# Substitutions in a nanobody against a DNA-binding protein

The target, a DNA-binding protein or one domain of it: MTASEDGIERRLAAVADGTADRDAVDRWAGELLRDDAREWDEVSVWALDLLHGIDLRPGPGEPYLHDAEQVRGWLAEYRHRRAQGGGETGQRGSGGGAGRSRRT

The starting nanobody: QVQLQESGGGLVQAGGSLRLSCAASGYPLSLLAMGWYRQAPGKEREFVAAINGAGNAIYADSVKGRFTISRDNAKNTVYLQMNSLKPEDTAVYYCAAFLKDRDEKSTYWGQGTQVTVSS

Co-folded model of the target and the binder:
Amino acid sequence: MTASEDGIERRLAAVADGTADRDAVDRWAGELLRDDAREWDEVSVWALDLLHGIDLRPGPGEPYLHDAEQVRGWLAEYRHRRAQGGGETGQRGSGGGAGRSRRT
Amino acid sequence: QVQLQESGGGLVQAGGSLRLSCAASGYPLSLLAMGWYRQAPGKEREFVAAINGAGNAIYADSVKGRFTISRDNAKNTVYLQMNSLKPEDTAVYYCAAFLKDRDEKSTYWGQGTQVTVSS
Repeated sequence: MTASEDGIERRLAAVADGTADRDAVDRWAGELLRDDAREWDEVSVWALDLLHGIDLRPGPGEPYLHDAEQVRGWLAEYRHRRAQGGGETGQRGSGGGAGRSRRT
Repeated sequence: QVQLQESGGGLVQAGGSLRLSCAASGYPLSLLAMGWYRQAPGKEREFVAAINGAGNAIYADSVKGRFTISRDNAKNTVYLQMNSLKPEDTAVYYCAAFLKDRDEKSTYWGQGTQVTVSS
């Protein structure tokens, strides 16, 4: 597991347990997705796309759009995909619907 | 590019019910958080309800217990069931999709559907 892959799992877990600074997680994911020198595998792109926007709220004073239950589901899916051997650093794969395959 | 088409608006008497639909195209709905907003004449657009990918919903206080948001991912459609309607629910109702890309977060809007509740 690369440092970036470990960073993704840690942040999914921290968001799920309510300890993450969601603004910081959003910025971190966005910076990684904008990094043109990096080539991401499909699982990483998929997860970064989910984390980028984790701070969204539907209006002032409302809870986050993505609650802890949703993020726990994302974390479980992330772990499942990594266990299936799709998680090698730099490996390209097909993206999910939100996770378009792009070099970043 | 996600495109949203609302339907189901109309005229209804107070105490009545309506069901709004929002058909999404150009993007799988299962990957989106979706919402309903409304705008009455002379007022700002206000939040009504939102539903995340897990199916968990958030409601504005003014509609809790009366409105239910739901999604059917197979039909790429979001619904708003509106019960016990009041004249103050009169507004244009807009479907919204919360999508982001690499450079910005984006909210996509439908064209709106009119709901009119007569007393």

The site combines helical target residues, including D26, L33, D49 and Q70, with loops spanning H52 to D67. Acidic side chains are plentiful, alongside nonpolar L56, P58, P63 and L65.

Every structure and binding verdict here is computed, with nothing measured. Numbering is sequential along each chain, not an antibody scheme, and residues below are the binder's unless marked as the target's. The incumbent is the best design so far.

## G53H and N56L

In CDR2, G53 grazes target Q70, while N56 hydrogen-bonds to target D67 and E69. Can G53H with N56L be regarded as beneficial?

Prediction: No, it is highly detrimental.

No reliable pose emerges. Crowding at position 53 may contribute, but the substitutions cannot be separated. The start remains the incumbent.

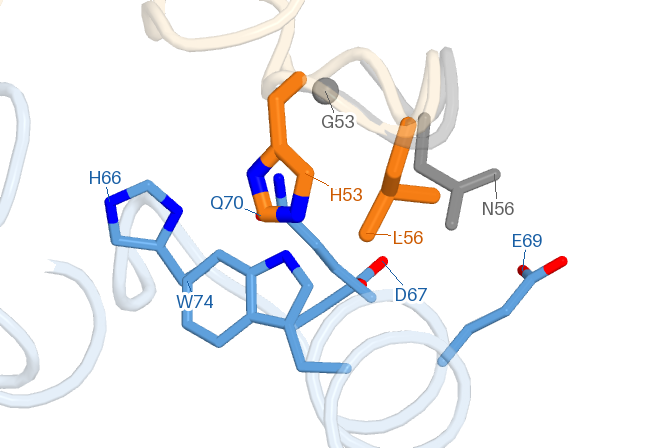
G53H and N56L on the earlier pose near target D67, E69 and Q70, with old side chains gray, new ones orange and target residues blue. These views use one predicted model apiece and draw its polar contacts as dashes; the text follows the consensus of the predictions, so the two can differ.

## I58G and D101L

I58 rests against target P63, and the backbone of D101, in CDR3, hydrogen-bonds to target H52. What would you expect from I58G with D101L?

Prediction: Expect weaker binding.

The mutant's placement is uncertain. Glycine plausibly gives up useful nonpolar packing against the proline.

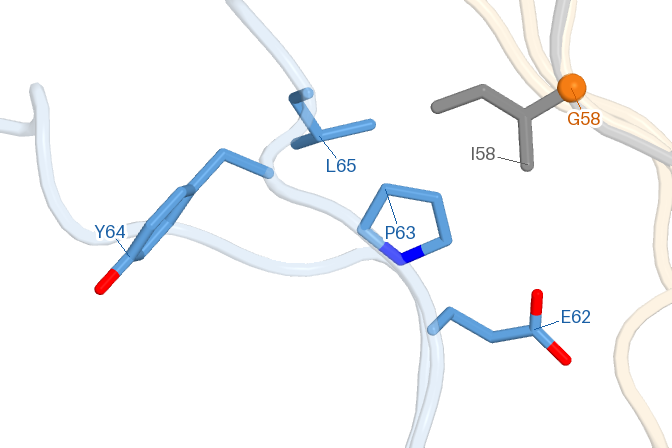
I58G on the earlier pose near target P63 and L65.

## N56D and I58Y

N56 faces target D67 and E69, and I58 meets target P63. Would N56D with I58Y improve on the incumbent?

Prediction: No, a large step backward.

With no dependable pose, we can only infer that aspartate repels the acidic pair or that tyrosine fits poorly.

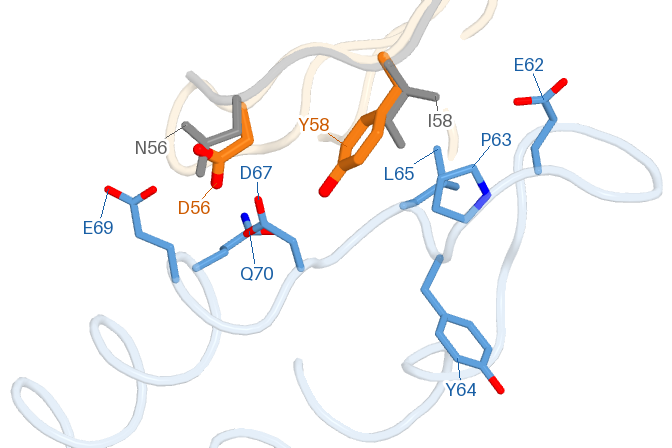
N56D and I58Y on the earlier pose near target P63, D67 and E69.

## G53L and K105S

G53 skims target Q70, while K105 in CDR3 forms salt bridges with target D26 and D55. Weaker or stronger: the binder with G53L and K105S?

Prediction: Weaker.

The pose is unresolved. Serine cannot form those salt bridges, and leucine may add unwelcome bulk.

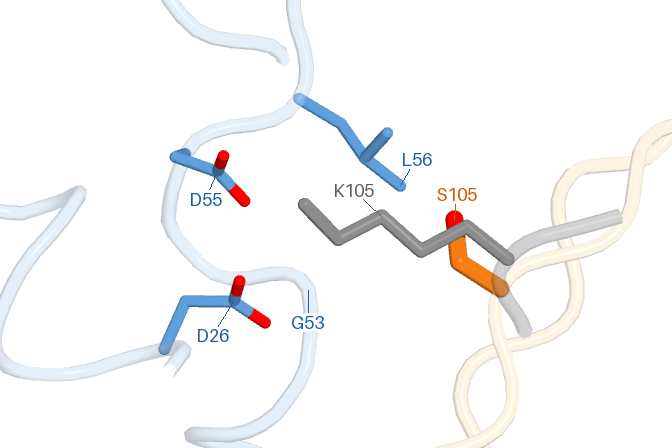
K105S on the earlier pose near target D26 and D55.

## G53T and K100Q

G53 lies near target Q70. K100 packs against target H52 and G53, hydrogen-bonding to the histidine's backbone. In what direction, if any, would G53T with K100Q move binding?

Prediction: Downward.

No trustworthy pose explains this, though threonine could restrict a loop that needs glycine's flexibility.

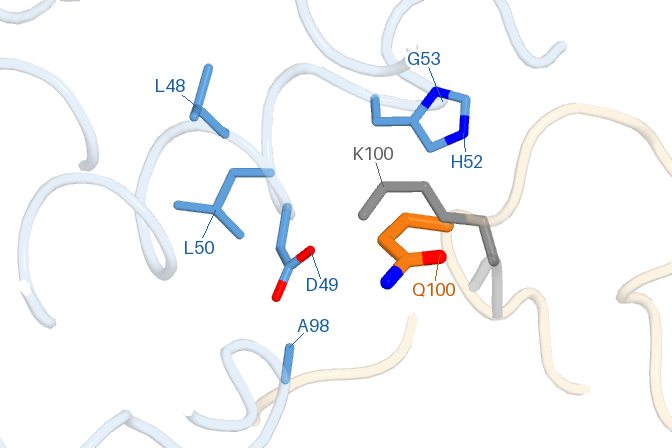
K100Q on the earlier pose near target H52 and G53.

## F98K and R102Y

In CDR3, F98 contacts target L65, while R102 engages target L33 and forms a salt bridge with target D36. Can F98K with R102Y be considered helpful?

Prediction: No, it is very harmful.

The mutant cannot be placed reliably. Putting a charge beside leucine and removing a salt bridge could both be costly.

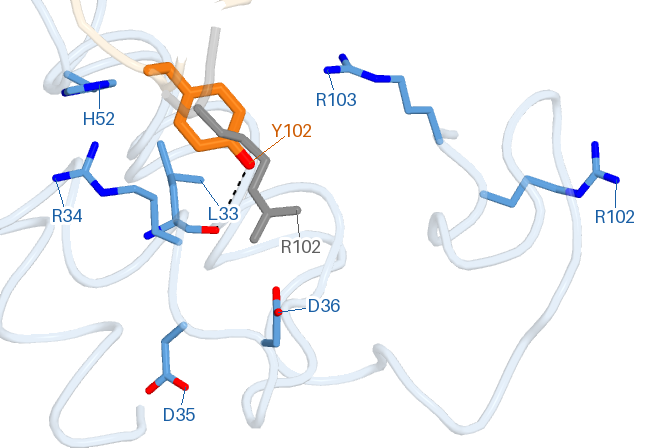
R102Y near target L33 and D36.

## N56A and D101R

N56 hydrogen-bonds to target D67 and E69, and D101 reaches target H52 through its backbone. What should we expect from N56A with D101R?

Prediction: Expect much stronger binding. This mutant becomes the incumbent.

A56 only brushes target D67, and R101 keeps the backbone bond. N52 gains a hydrogen bond to target Q70, while K105 loses its bridge to target D55. Reversing the charge at 101 may suit this acidic surface, and alanine may let CDR2 settle, but neither substitution earns the credit alone.

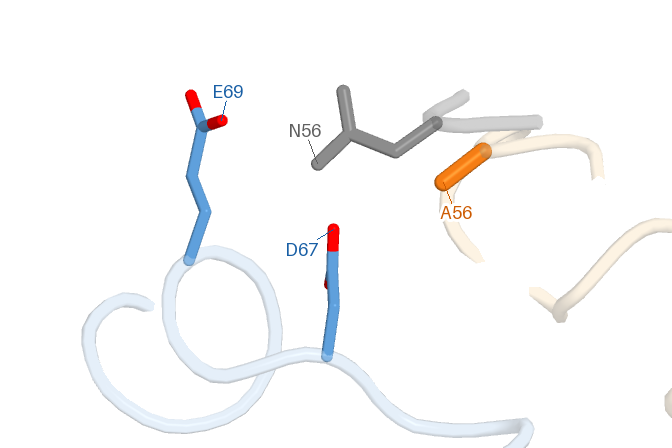
N56A beside target D67 and E69.

## G53M and K100S

G53 still grazes target Q70, and K100 now forms salt bridges with target D26 and D55. Is G53M with K100S an improvement on the incumbent?

Prediction: No, a long step backward.

The pose shifts, with M53 lightly touching target H66, Q70 and W74. S100 hydrogen-bonds to the backbone of target H52, and R102 loses its bridge to target D36. Either methionine's bulk or the lost charge could be responsible.

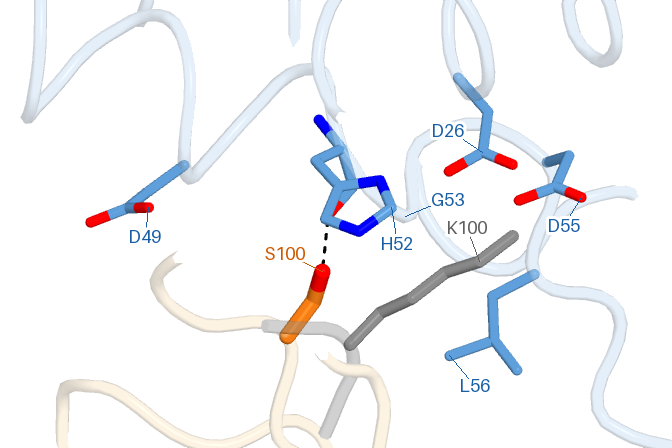
K100S near target D26, H52 and D55.

## G53M and D103G

G53 sits at the edge of target Q70, and D103 in CDR3 skims target R34 and H52. Weaker or stronger with G53M and D103G?

Prediction: Weaker.

M53 packs against target H66, and the G103 backbone hydrogen-bonds to target R34 and H52, but K100 loses its bridge to target D26. Methionine, shared with the previous mutant, is a reasonable suspect.

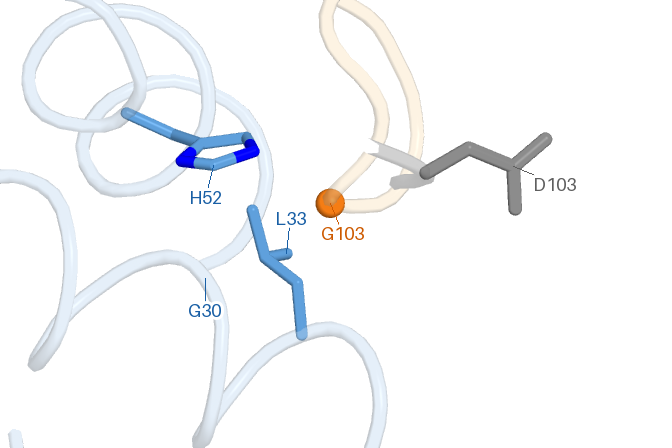
D103G near target L33 and H52, with the old binder laid onto the new pose.

## K100S and D103G

K100 pairs with target D26 and D55, while D103 has only glancing contact with target R34 and H52. Which way, if any, would K100S with D103G move binding?

Prediction: Sharply upward. Both substitutions join the incumbent.

In a shifted pose, S100 hydrogen-bonds to both backbone and side chain of target H52. A50 and I58 take over packing against target L65 from A33 and F98, and Y37 packs against target P58. G103 makes little contact, so smaller side chains may help by letting the binder reseat. Each substitution fares badly alongside G53M, which further implicates methionine, although these two may also depend on each other.

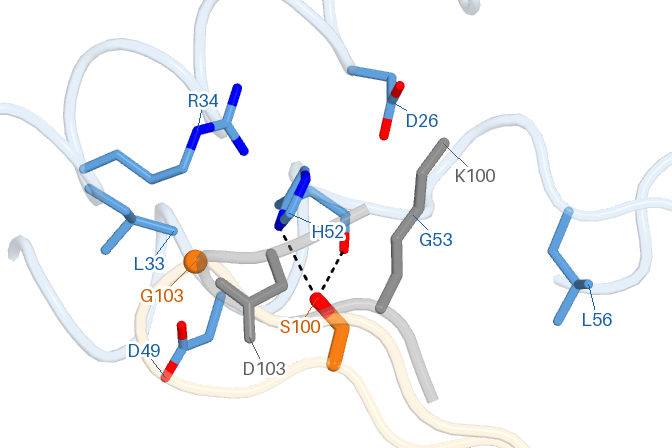
K100S and D103G near target R34, D49 and H52.

## A54S and Y59T

In CDR2, A54 leans on target Q70 and Y59 hardly reaches target E62. Can A54S with Y59T be called beneficial?

Prediction: No, it is inconsequential. The incumbent stays.

Both contacts persist despite a shift in pose, suggesting that serine is small enough and the aromatic ring dispensable.

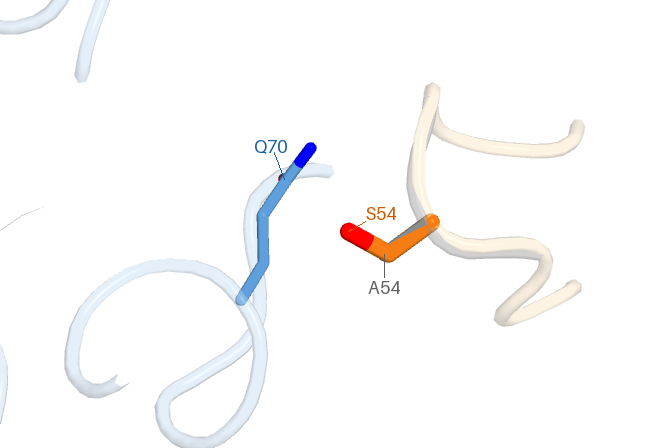
A54S beside target Q70.

## I51V and Y59D

I51 in CDR2 brushes target L65, as Y59 does target E62. What would you expect from I51V with Y59D?

Prediction: Expect roughly unchanged binding. Neither substitution is kept.

The contacts stay marginal, probably explaining why even an acid near target E62 is tolerated.

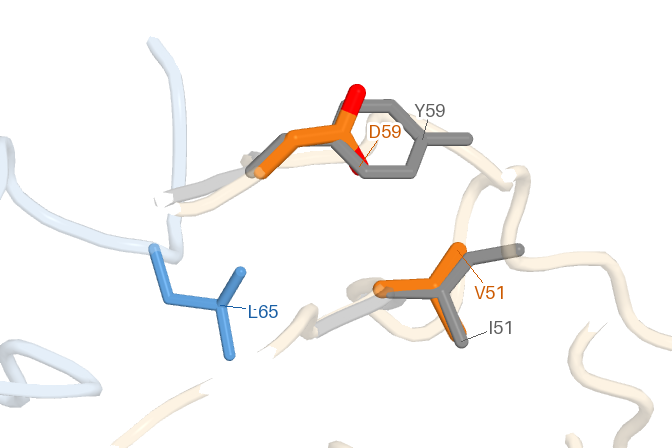
I51V and Y59D with target L65.

## R101Y and R102Y

R101 grazes target D49. R102 now packs against target V45, its backbone hydrogen-bonding to target D49. Would two tyrosines here be an improvement?

Prediction: No, a step backward.

The tyrosines keep those contacts, and Y102 adds a hydrogen bond to the backbone of target S101. The pose shifts, and S100 trades a hydrogen bond with target H52 for one with target D49. Losing positive charge near an acidic site may outweigh the additions.

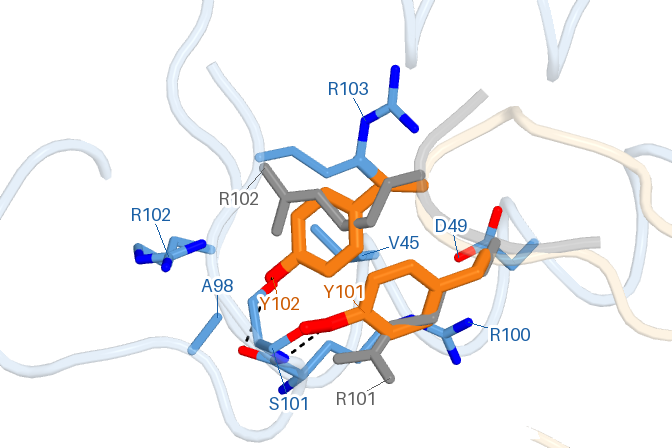
R101Y and R102Y near target V45, D49 and S101.

## E104N and K105S

E104 skims target H52, while K105 packs against it and bridges to target D26 and D55. Weaker or stronger: the E104N and K105S mutant?

Prediction: Weaker.

N104 remains peripheral, S105 only brushes target H52 and G53, and S100 loses a hydrogen bond to target H52. The missing salt bridges are the likeliest cause, consistent with the earlier K105S mutant.

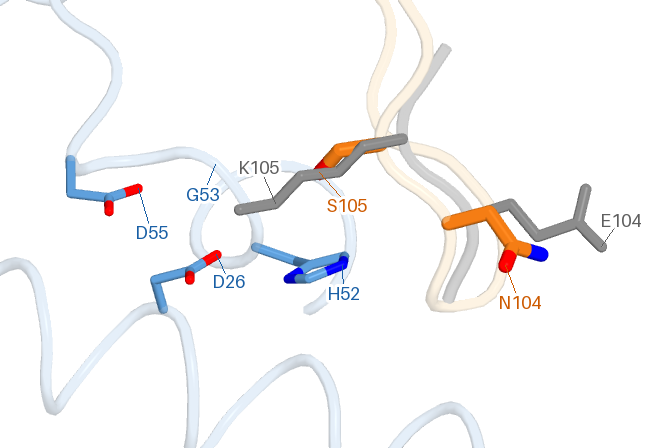
E104N and K105S near target D26, H52 and D55.

## N52Y and A54Y

N52 hydrogen-bonds to target D67, Q70 and the L65 backbone, and A54 rests on target Q70. In what direction, if any, would N52Y with A54Y move binding?

Prediction: Steeply downward.

The binder adopts a different pose, with Y52 against target D49 and L50, and Y54 against target L33, V45 and D49. The rings probably cannot fit where the smaller residues sit.

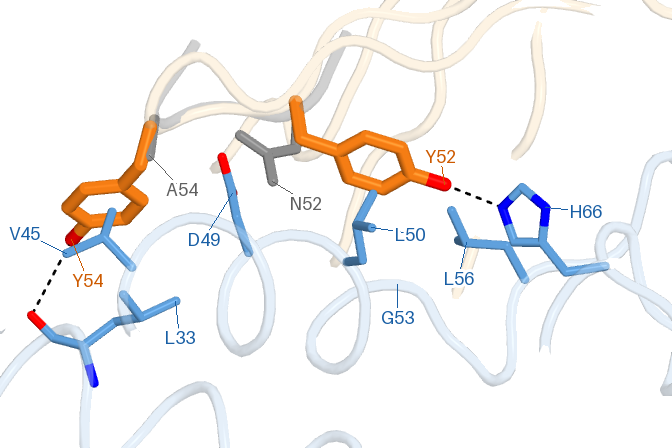
N52Y and A54Y near target L33, D49 and H66, with the old binder laid onto the new pose.

## A33T and I58Y

A33 in CDR1 lightly touches target L56, L65 and H66, while I58 packs against target P58, P63 and L65. Can A33T with I58Y be regarded as beneficial?

Prediction: No, it is strongly detrimental.

T33 meets target L65, and Y58 keeps target P63 while hydrogen-bonding to the backbone of target Y64. However, Y37 and A50 lose their packing against target P58, and A50 also loses target L65. The larger side chains may wedge this patch apart.

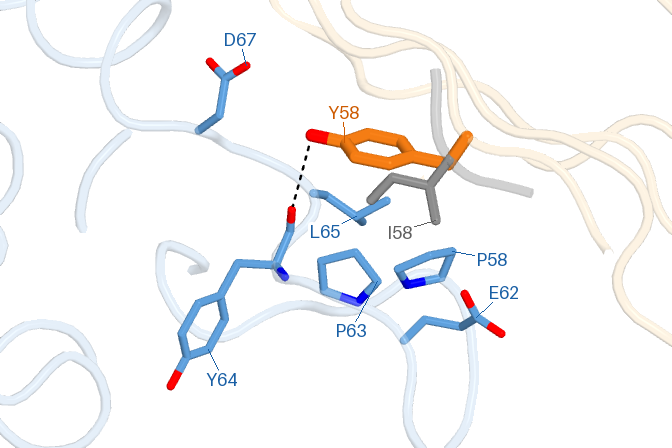
I58Y near target P58, P63 and Y64.

## What this target wants

The best design carries N56A, K100S, D101R and D103G, and is predicted to bind far better than the start: QVQLQESGGGLVQAGGSLRLSCAASGYPLSLLAMGWYRQAPGKEREFVAAINGAGAAIYADSVKGRFTISRDNAKNTVYLQMNSLKPEDTAVYYCAAFLSRRGEKSTYWGQGTQVTVSS

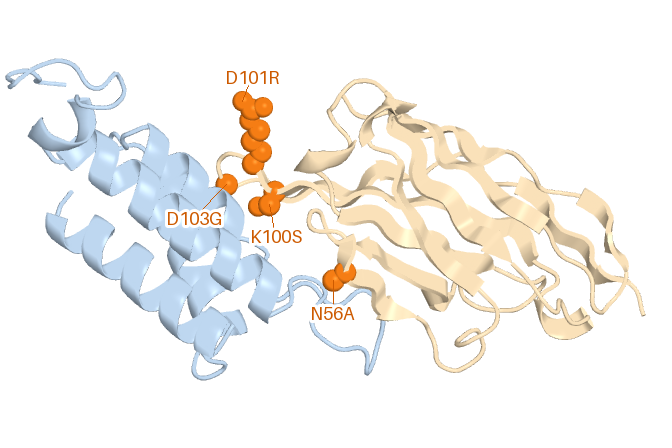
The final complex, with the target pale blue, the binder pale orange and side chains that differ from the start as orange spheres.

The predictions favor a snug nonpolar surface: Y37, F47, A50 and I58 over the target loop bearing P58, P63 and L65, with F98 against target L56. Compact polar residues supply hydrogen bonds, N52 to target L65, D67 and Q70, and S100 to target H52. CDR3 appears to benefit from well-placed positive charge, with K105 facing target D26 and D55 and arginines at 101 and 102.

Small residues are favored at 53, 54, 56 and 103, while 51 and 59 tolerate the changes tried. The predictions argue against enlarging G53, putting tyrosines at 52 and 54, swapping I58 for glycine or tyrosine, or removing the charge of K105. Because every substitution comes paired with another, these preferences for individual positions remain inferences.